Substitutions in a minibinder against a calcineurin-like phosphoesterase domain

An aspartate in a loop just past a β-strand marks this site, forming an acidic patch with a second aspartate nearby. The target is a calcineurin-like phosphoesterase domain-containing protein from the Bacteroidota/Chlorobiota group. All structures and binding effects here were computed, and none was measured.

Target sequence: MYDIIGDIHGHAYHLEKLLLKMGYRKKNGCYFHSERKVVFVGDFIDRGPMIREALKIARSMTENGNALAVIGNHEYNALCYHTKNERGEWMRDHSERKMLQHSETLKQFKHHVKEKICLLICRFQVSMTSEVLNYRSLKLQKS

Starting binder, 68 residues: QEPSYRLTAIPKLKGRFIPVARVEPSPDGKTLKLTFPPSDPSEPDTEAEADSLEAAVLAVLEVKRERQ

Predicted starting complex, target first:
């Protein structure tokens, strides 16, 4: 059974209240449910005040098998914002608008933003990909 | 292999801080039922039906896109 959660945008306190309301409990710093898993559908970063804390909740849950996760457009845009192409150009430009949209993540992470974001979200794609592949394999076997 | 889902209505997520859908097996056990609880507890839940978890995720992503 699953609970699909999106658009956290650094609101870790609200995420924690939501998880508790949905029957999850915290054990050794990680939320879990005996019968349910969360599917995080991205947009953890930008806008809100507790981006690092929101990512830590999602990462701990995915690492312990209590959740699956995919990245959203905000995470994709952040990786591009901090990556240069072969010509030395940023894959997402640093215009004032795009810097402002990303500003809370820049502020809360300060240095090594790409590395810190990658560390927190790299496991997301592996977990979700495996679960999606298992679902597709079951459908193909039945056909 | 295309994911398939049906929304009975587009859930209104205005005023909801973190969108959520609860996923359960349908009574016949062949599909998944999505429930989108409203921000106002006096309002009824919005529901959708999905053939798979992937389809359920796509339905939620569509609801997020409609909000934007």
């Amino acid at each position: 059974m699953y609970d699909i959660i999106g658009d956290i945008h650094g609101h870790a306190y609200h995420l924690e209240k939501l998880l508790l309301k949905m029957g999850y409990r915290k054990k050794n710093g990680c939320y879990f449910h005996s019968e349910r898993k969360v599917v995080f559908v991205g947009d953890f970063i930008d806008r809100g005040p507790m981006i690092r804390e929101a990512l830590k909740i999602a990462r701990s849950m995915t690492e312990n098998g209590n959740a699956l996760a995919v990245i959203g457009n905000h995470e994709y845009n952040a990786l591009c914002y901090h990556t240069k192409n072969e010509r030395g150009e940023w894959m997402r430009d640093h215009s004032e608008r795009k810097m402002l949209q990303h500003s809370e993540t820049l502020k809360q992470f300060k240095h090594h933003v790409k590395e810190k974001i990658c560390l927190l979200i790299c496991r997301f794609q592996v977990s979700m990909t495996s679960e999606v592949l298992n679902y597709r394999s079951l459908k193909l076997q039945k056909s | 292999q295309e994911p398939s889902y049906r929304l009975t209505a587009i859930p209104k997520l205005k005023g909801r801080f973190i969108p959520v859908a609860r996923v359960e097996p349908s009574p016949d056990g062949k599909t998944l039922k999505l429930t989108f609880p409203p921000s106002d507890p006096s309002e009824p839940d919005t529901e959708a039906e999905a053939d798979s978890l992937e389809a359920a995720v796509l339905a939620v992503l569509e609801v997020k896109r409609e909000r934007q």

At the start, the binder's second strand paired with the target's backbone at Y2, I4 and G6. The binder's helix lay alongside, with K64 and R67 reaching the acidic patch at target D7 and D43. Every substitution below was made in the binder.

Candidate 1. R22Y+R67K was evaluated against the starting design, and the predicted effect on binding was strongly unfavorable. Binder R22, on the pairing strand, had formed a salt bridge with target D3 and a hydrogen bond to the backbone of target M22, while R67 had paired with target D7. The variant could not be placed reliably on the target, so no new contacts explained the drop or singled out either substitution. The starting design remained the running best.

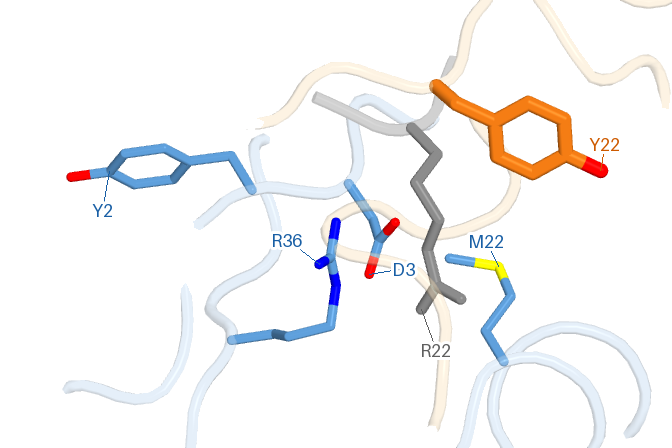
R22Y laid onto the earlier pose near target Y2, D3, M22 and R36, with the old side chain gray, the new one orange and target residues blue. These views use one predicted model apiece and draw its polar contacts as dashes; the text follows the consensus of the predictions, so the two can differ.

Candidate 2. Owing to E24D+A48G, the modelled complex strengthened. The shorter acid at strand position 24 kept the salt bridge with target R36 and the packing on target M1. Position 48, on the fourth strand, had no steady target contact before or after. Binder V23 lost a backbone hydrogen bond to target R36, and P25 lost its packing on M1, so the contacts did not account for the gain. Both substitutions entered the running best.

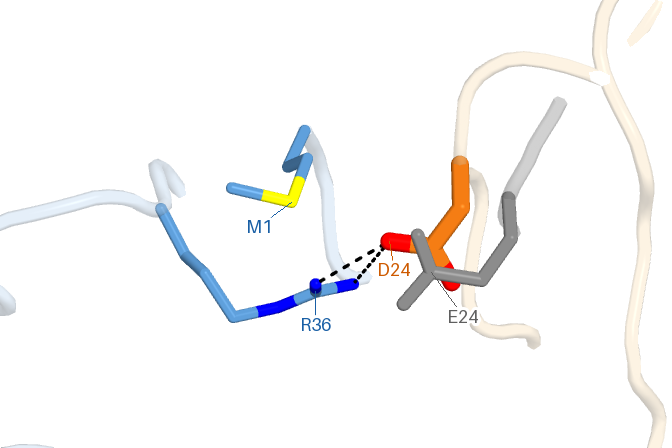
E24D beside target M1 and R36.

Candidate 3. With A21Y+D24Y, the predicted complex seemed more loosely bound, and the pair was dropped. Binder Y21 kept the backbone hydrogen bond with target I4 and added packing against it. Y24 still touched target M1 but, being uncharged, gave up the salt bridge with R36. That loss may have outweighed the added packing, although neither tyrosine was tried alone.

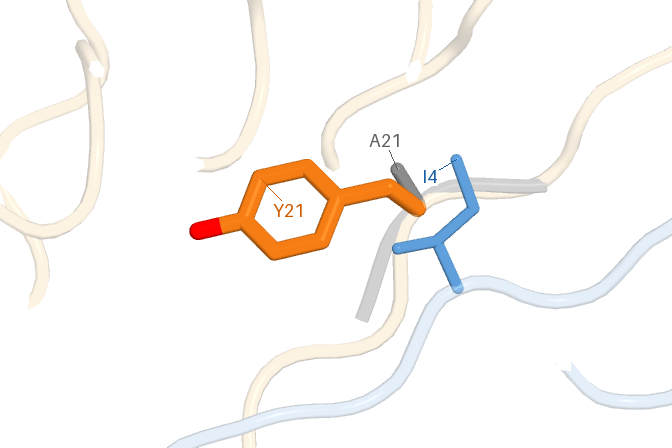
A21Y beside target I4.

Candidate 4. For the I18L variant, we expected binding on par with the running best's. In the loop before the binder's pairing strand, leucine packed on target I8, H14, L15 and L18, just as isoleucine had. This largely nonpolar surface apparently accepted either branching pattern. Isoleucine was retained.

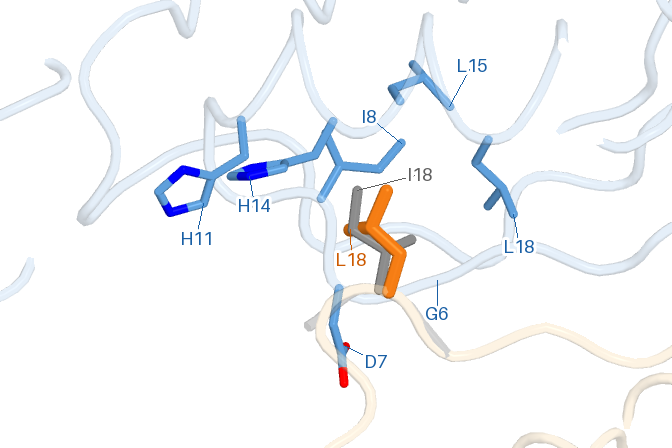
I18L among target I8, H11, H14, L15 and L18.

Candidate 5. The F17L variant was predicted to bind the target about as well as the running best. Binder F17, in the same loop, had rested on target H11 and H14, and leucine touched both too. An aromatic ring therefore seemed unnecessary against these histidines. The running best was unchanged.

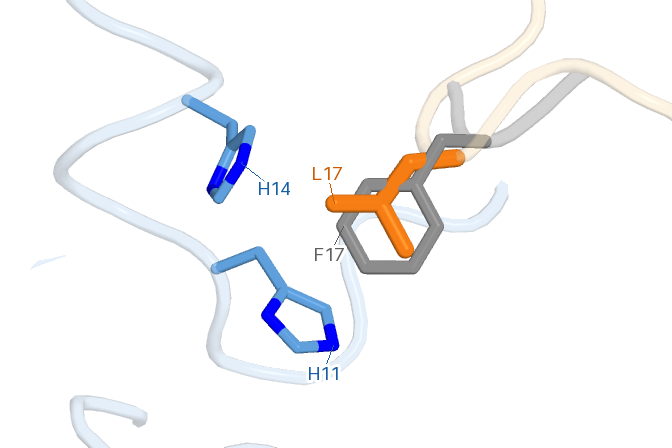
F17L next to target H11 and H14.

Candidate 6. Once the binder underwent P19L, its complex with the target was predicted to form more readily. At the start of the pairing strand, leucine kept the backbone hydrogen bond with target G6 and packed on G6, where proline had packed on D7. Leucine suits a β-strand better than proline and may have covered the small glycine without pressing on the neighboring acid. Although binder L58 lost its contact with target V132, this candidate became the running best.

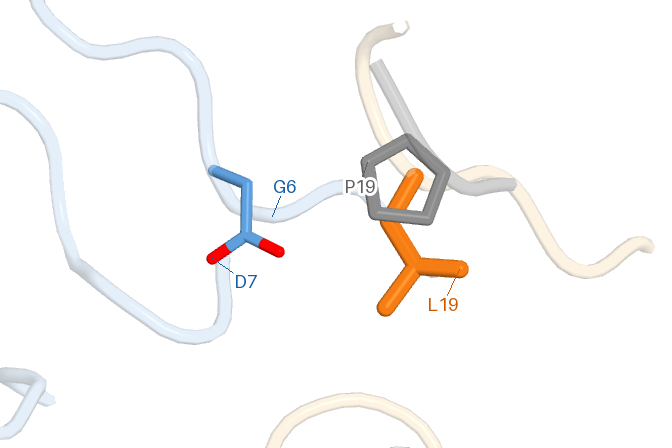
P19L beside target G6 and D7.

Candidate 7. D24E was evaluated for its effect on binding, and the computed call was neutral. The restored glutamate paired with target R36 as aspartate had, and added packing by binder V20, P25 and L58 brought no advantage. Charge seemed to matter more than length here, hinting that candidate 2 had not gained from the shorter acid alone. D24 stayed.

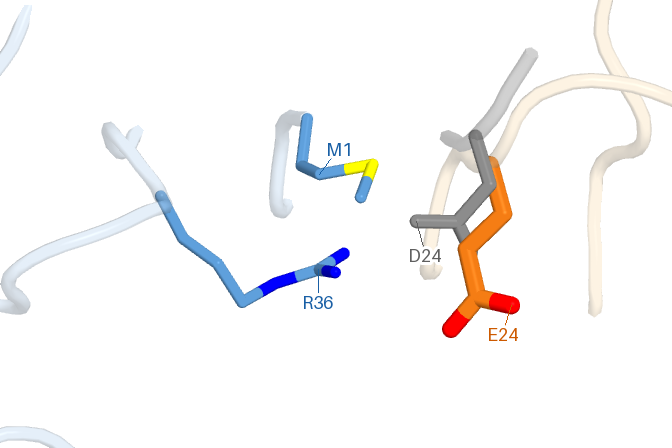
D24E near target M1 and R36.

Candidate 8. Owing to L19E+E62D, the predicted complex weakened. Binder E19 preserved the backbone hydrogen bond with target G6, but its packing moved to target D7, bringing like charges together. Helix position 62 had no steady target contact as either acid. Repulsion at position 19 was the likelier cause, though it was not isolated. Neither substitution was kept.

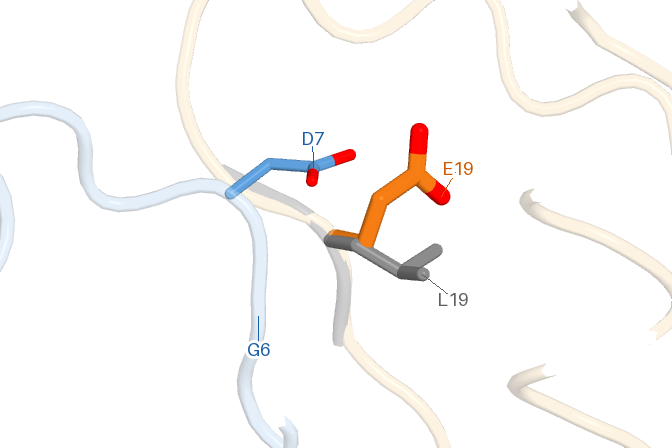
L19E beside target G6 and D7.

Candidate 9. With A56R, the modelled complex seemed far more loosely bound. Binder A56, in the helix, had only grazed target I4. Arginine formed salt bridges with target D7 and D43 and a hydrogen bond to the V41 backbone, but in a shifted pose. Binder L53 left target Y2, V60 left I4, and K64 lost its salt bridge with D7. The bulky side chain probably unseated the helix, costing more than its new bonds returned. Alanine was retained.

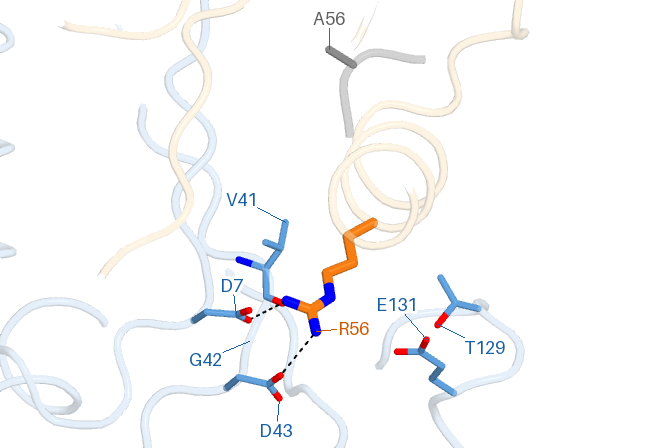
A56R near target D7, V41 and D43, with the old binder laid onto the new pose.

Candidate 10. For the R22K+L61M variant, we expected binding to match the running best's. Binder K22 lost the salt bridge with target D3, the hydrogen bond to the M22 backbone and the surrounding packing, yet stayed near the like charge of target R36. In the helix, M61 kept leucine's contact with target Y135 and also reached V41. Either the changes offset each other or the arginine's contacts contributed little. The pair was not carried forward.

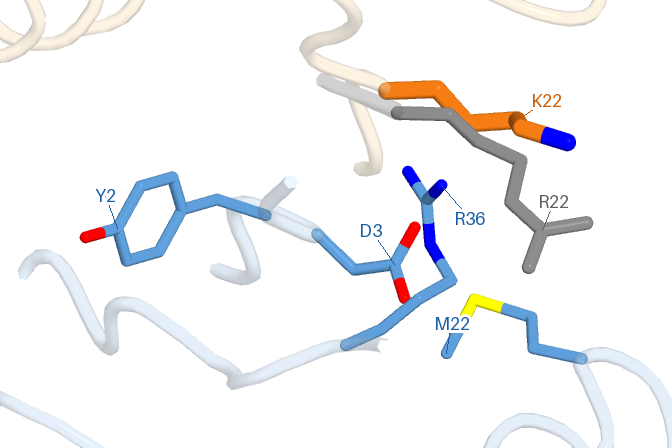
R22K among target Y2, D3, M22 and R36.

Candidate 11. The P25I variant bound the target about as well in the prediction. At the end of the binder's pairing strand, proline had just brushed target M1, and isoleucine made no lasting contact. The position appeared peripheral, and proline stayed.

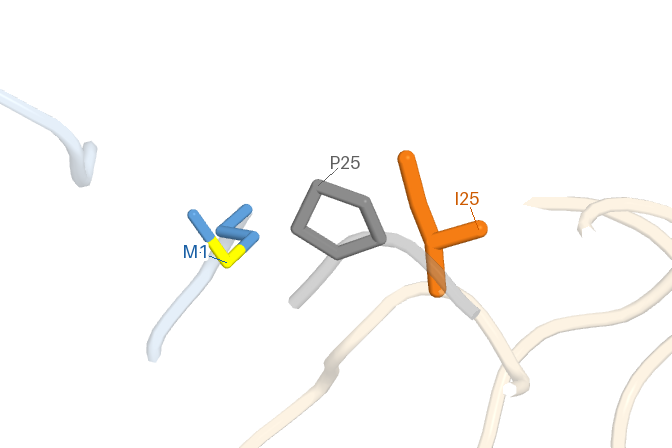
P25I near target M1.

Candidate 12. When the binder underwent A56H+E62G, the complex was predicted to form far less readily. Binder H56 found no steady contact, while position 62, previously free of the target, made a backbone hydrogen bond to target R136. The pose shifted, pulling binder V23 and L53 off target Y2, and V60 off I4. The resemblance to candidate 9 suggested that bulk at position 56 was responsible, though glycine could also have destabilized the helix. Both were discarded.

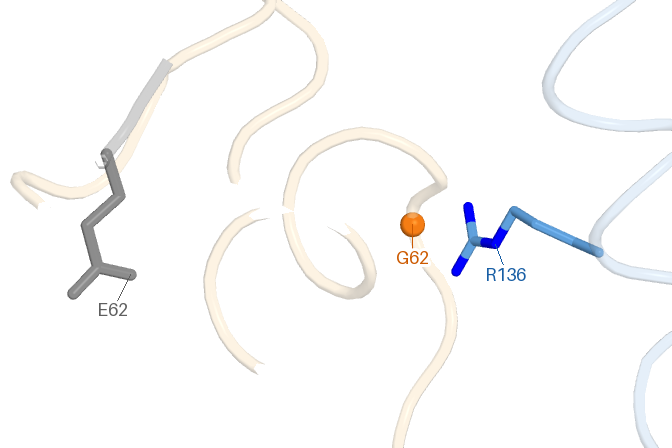
E62G near target R136, with the old binder laid onto the new pose.

Candidate 13. L58R was evaluated next, and its predicted effect on binding was neutral. Leucine at this helix position had no steady target contact in the running best. The longer arginine packed on target L138 but found no charged partner, which may explain why it added nothing. It was not adopted.

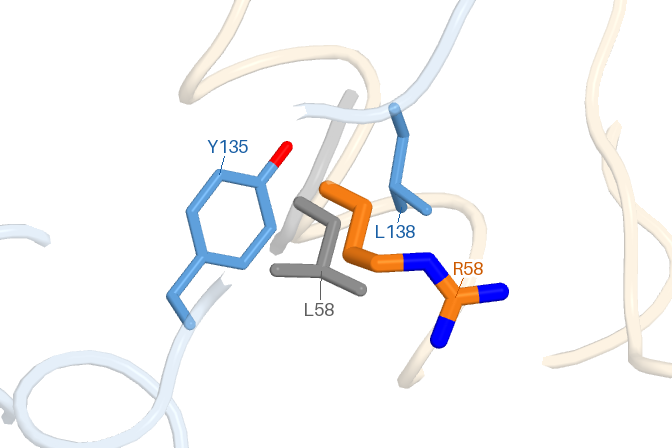
L58R near target Y135 and L138.

Candidate 14. After V23L, the modelled complex held together as before. Leucine in the binder's pairing strand kept the backbone hydrogen bond and packing with target Y2, but lacked valine's contact with target I4. That side-chain contact seemed dispensable while the strands stayed paired. Valine remained.

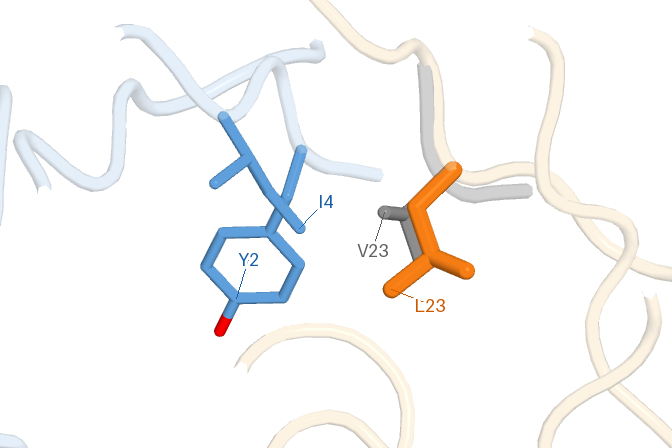
V23L beside target Y2 and I4.

Candidate 15. With L53A, the predicted complex seemed just as tightly bound. Even alanine at this helix position packed on target Y2, suggesting that the close approach of the helix mattered more than the length of the side chain. The running best kept leucine.

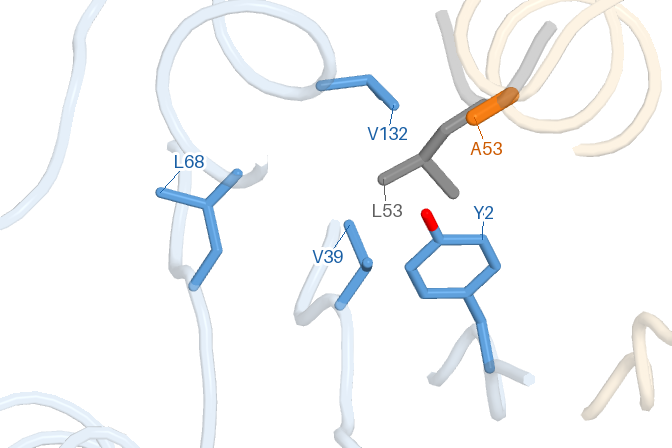
L53A near target Y2, V39 and V132.

Candidate 16. For the E2D variant, we expected binding level with the running best's. Position 2 lay in the binder's N-terminal loop, and neither acid contacted the target steadily, so shortening it had little to alter. Glutamate stayed.

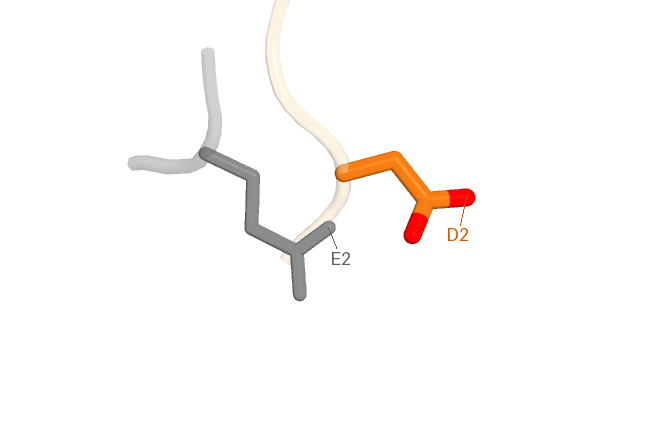
E2D with the old binder laid onto the new pose and no target residue close enough to draw.

Candidate 17. The R22I+R67L variant was computed to bind about as well as the running best. Binder I22 only skimmed target Y2, D3 and R36, losing the salt bridge with D3 but also the like charge beside R36. L67 gave up the salt bridge with target D7. Binder P25 and L61 gained packing on target M1 and R136, respectively. Both arginines thus appeared replaceable, so lost salt bridges alone were an unlikely explanation for candidate 1. The running best did not change.

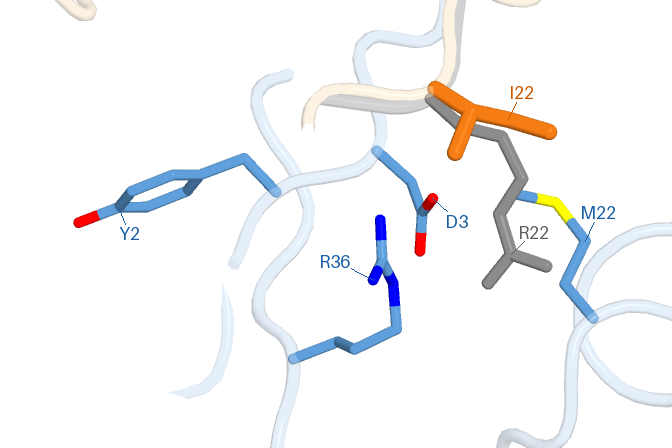
R22I among target Y2, D3, M22 and R36.

Candidate 18. When the binder underwent V20W+D24E, the complex was predicted to form as readily as before. On the pairing strand, tryptophan extended valine's contact with target L18 to I5 and M22, and E24 kept the salt bridge with target R36. Meanwhile, binder L19 moved from target G6 to D7, and binder E54 neared the like charge of target E131, perhaps cancelling any benefit of the ring. Neither substitution was adopted.

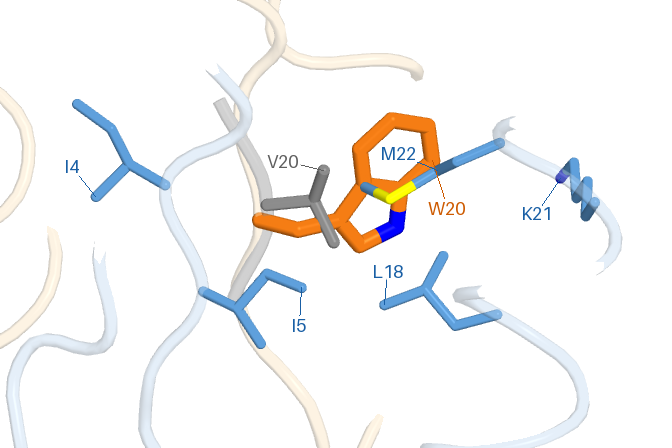
V20W among target I5, L18 and M22.

The overall best was candidate 6, which carried P19L+E24D+A48G and was predicted to bind far better than the starting design, with a confidently modelled interface.

Final sequence: QEPSYRLTAIPKLKGRFILVARVDPSPDGKTLKLTFPPSDPSEPDTEGEADSLEAAVLAVLEVKRERQ

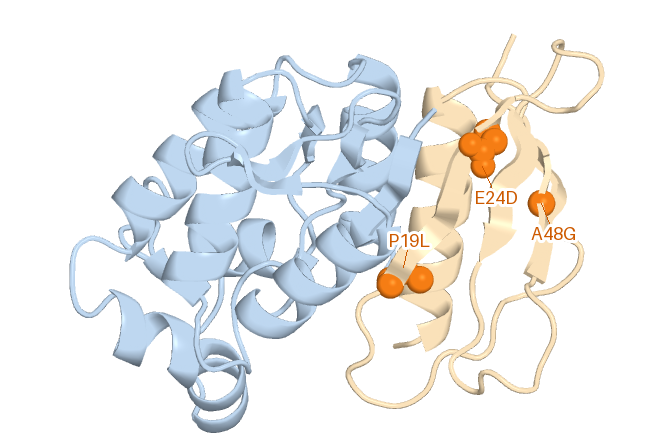
The final complex, with the target pale blue, the binder pale orange and the side chains that differ from the start as orange spheres.

For this target, the predictions favored a binder strand paired through positions 19, 21 and 23 with the backbone of target G6, I4 and Y2. They preferred leucine to proline at 19 and an acid of either length at 24, facing target R36. Nonpolar side chains at binder 18 and 20 covered the surface around target L18, with some latitude in shape and size.

Along the binder helix, the favored pose had a small residue at 56, nonpolar residues at 53, 57, 60 and 61 against target Y2, V132, I4 and Y135, and K64 paired with target D7 and D43. K64 was never varied, whereas the salt bridges from binder 22 and 67 seemed optional. The predictions argued most strongly against bulk at 56, where even new salt bridges did not make up for a shifted pose, and against the R22Y+R67K combination. More tentatively, since each came with a second substitution, they disfavored an acid at 19 and losing the acid at 24.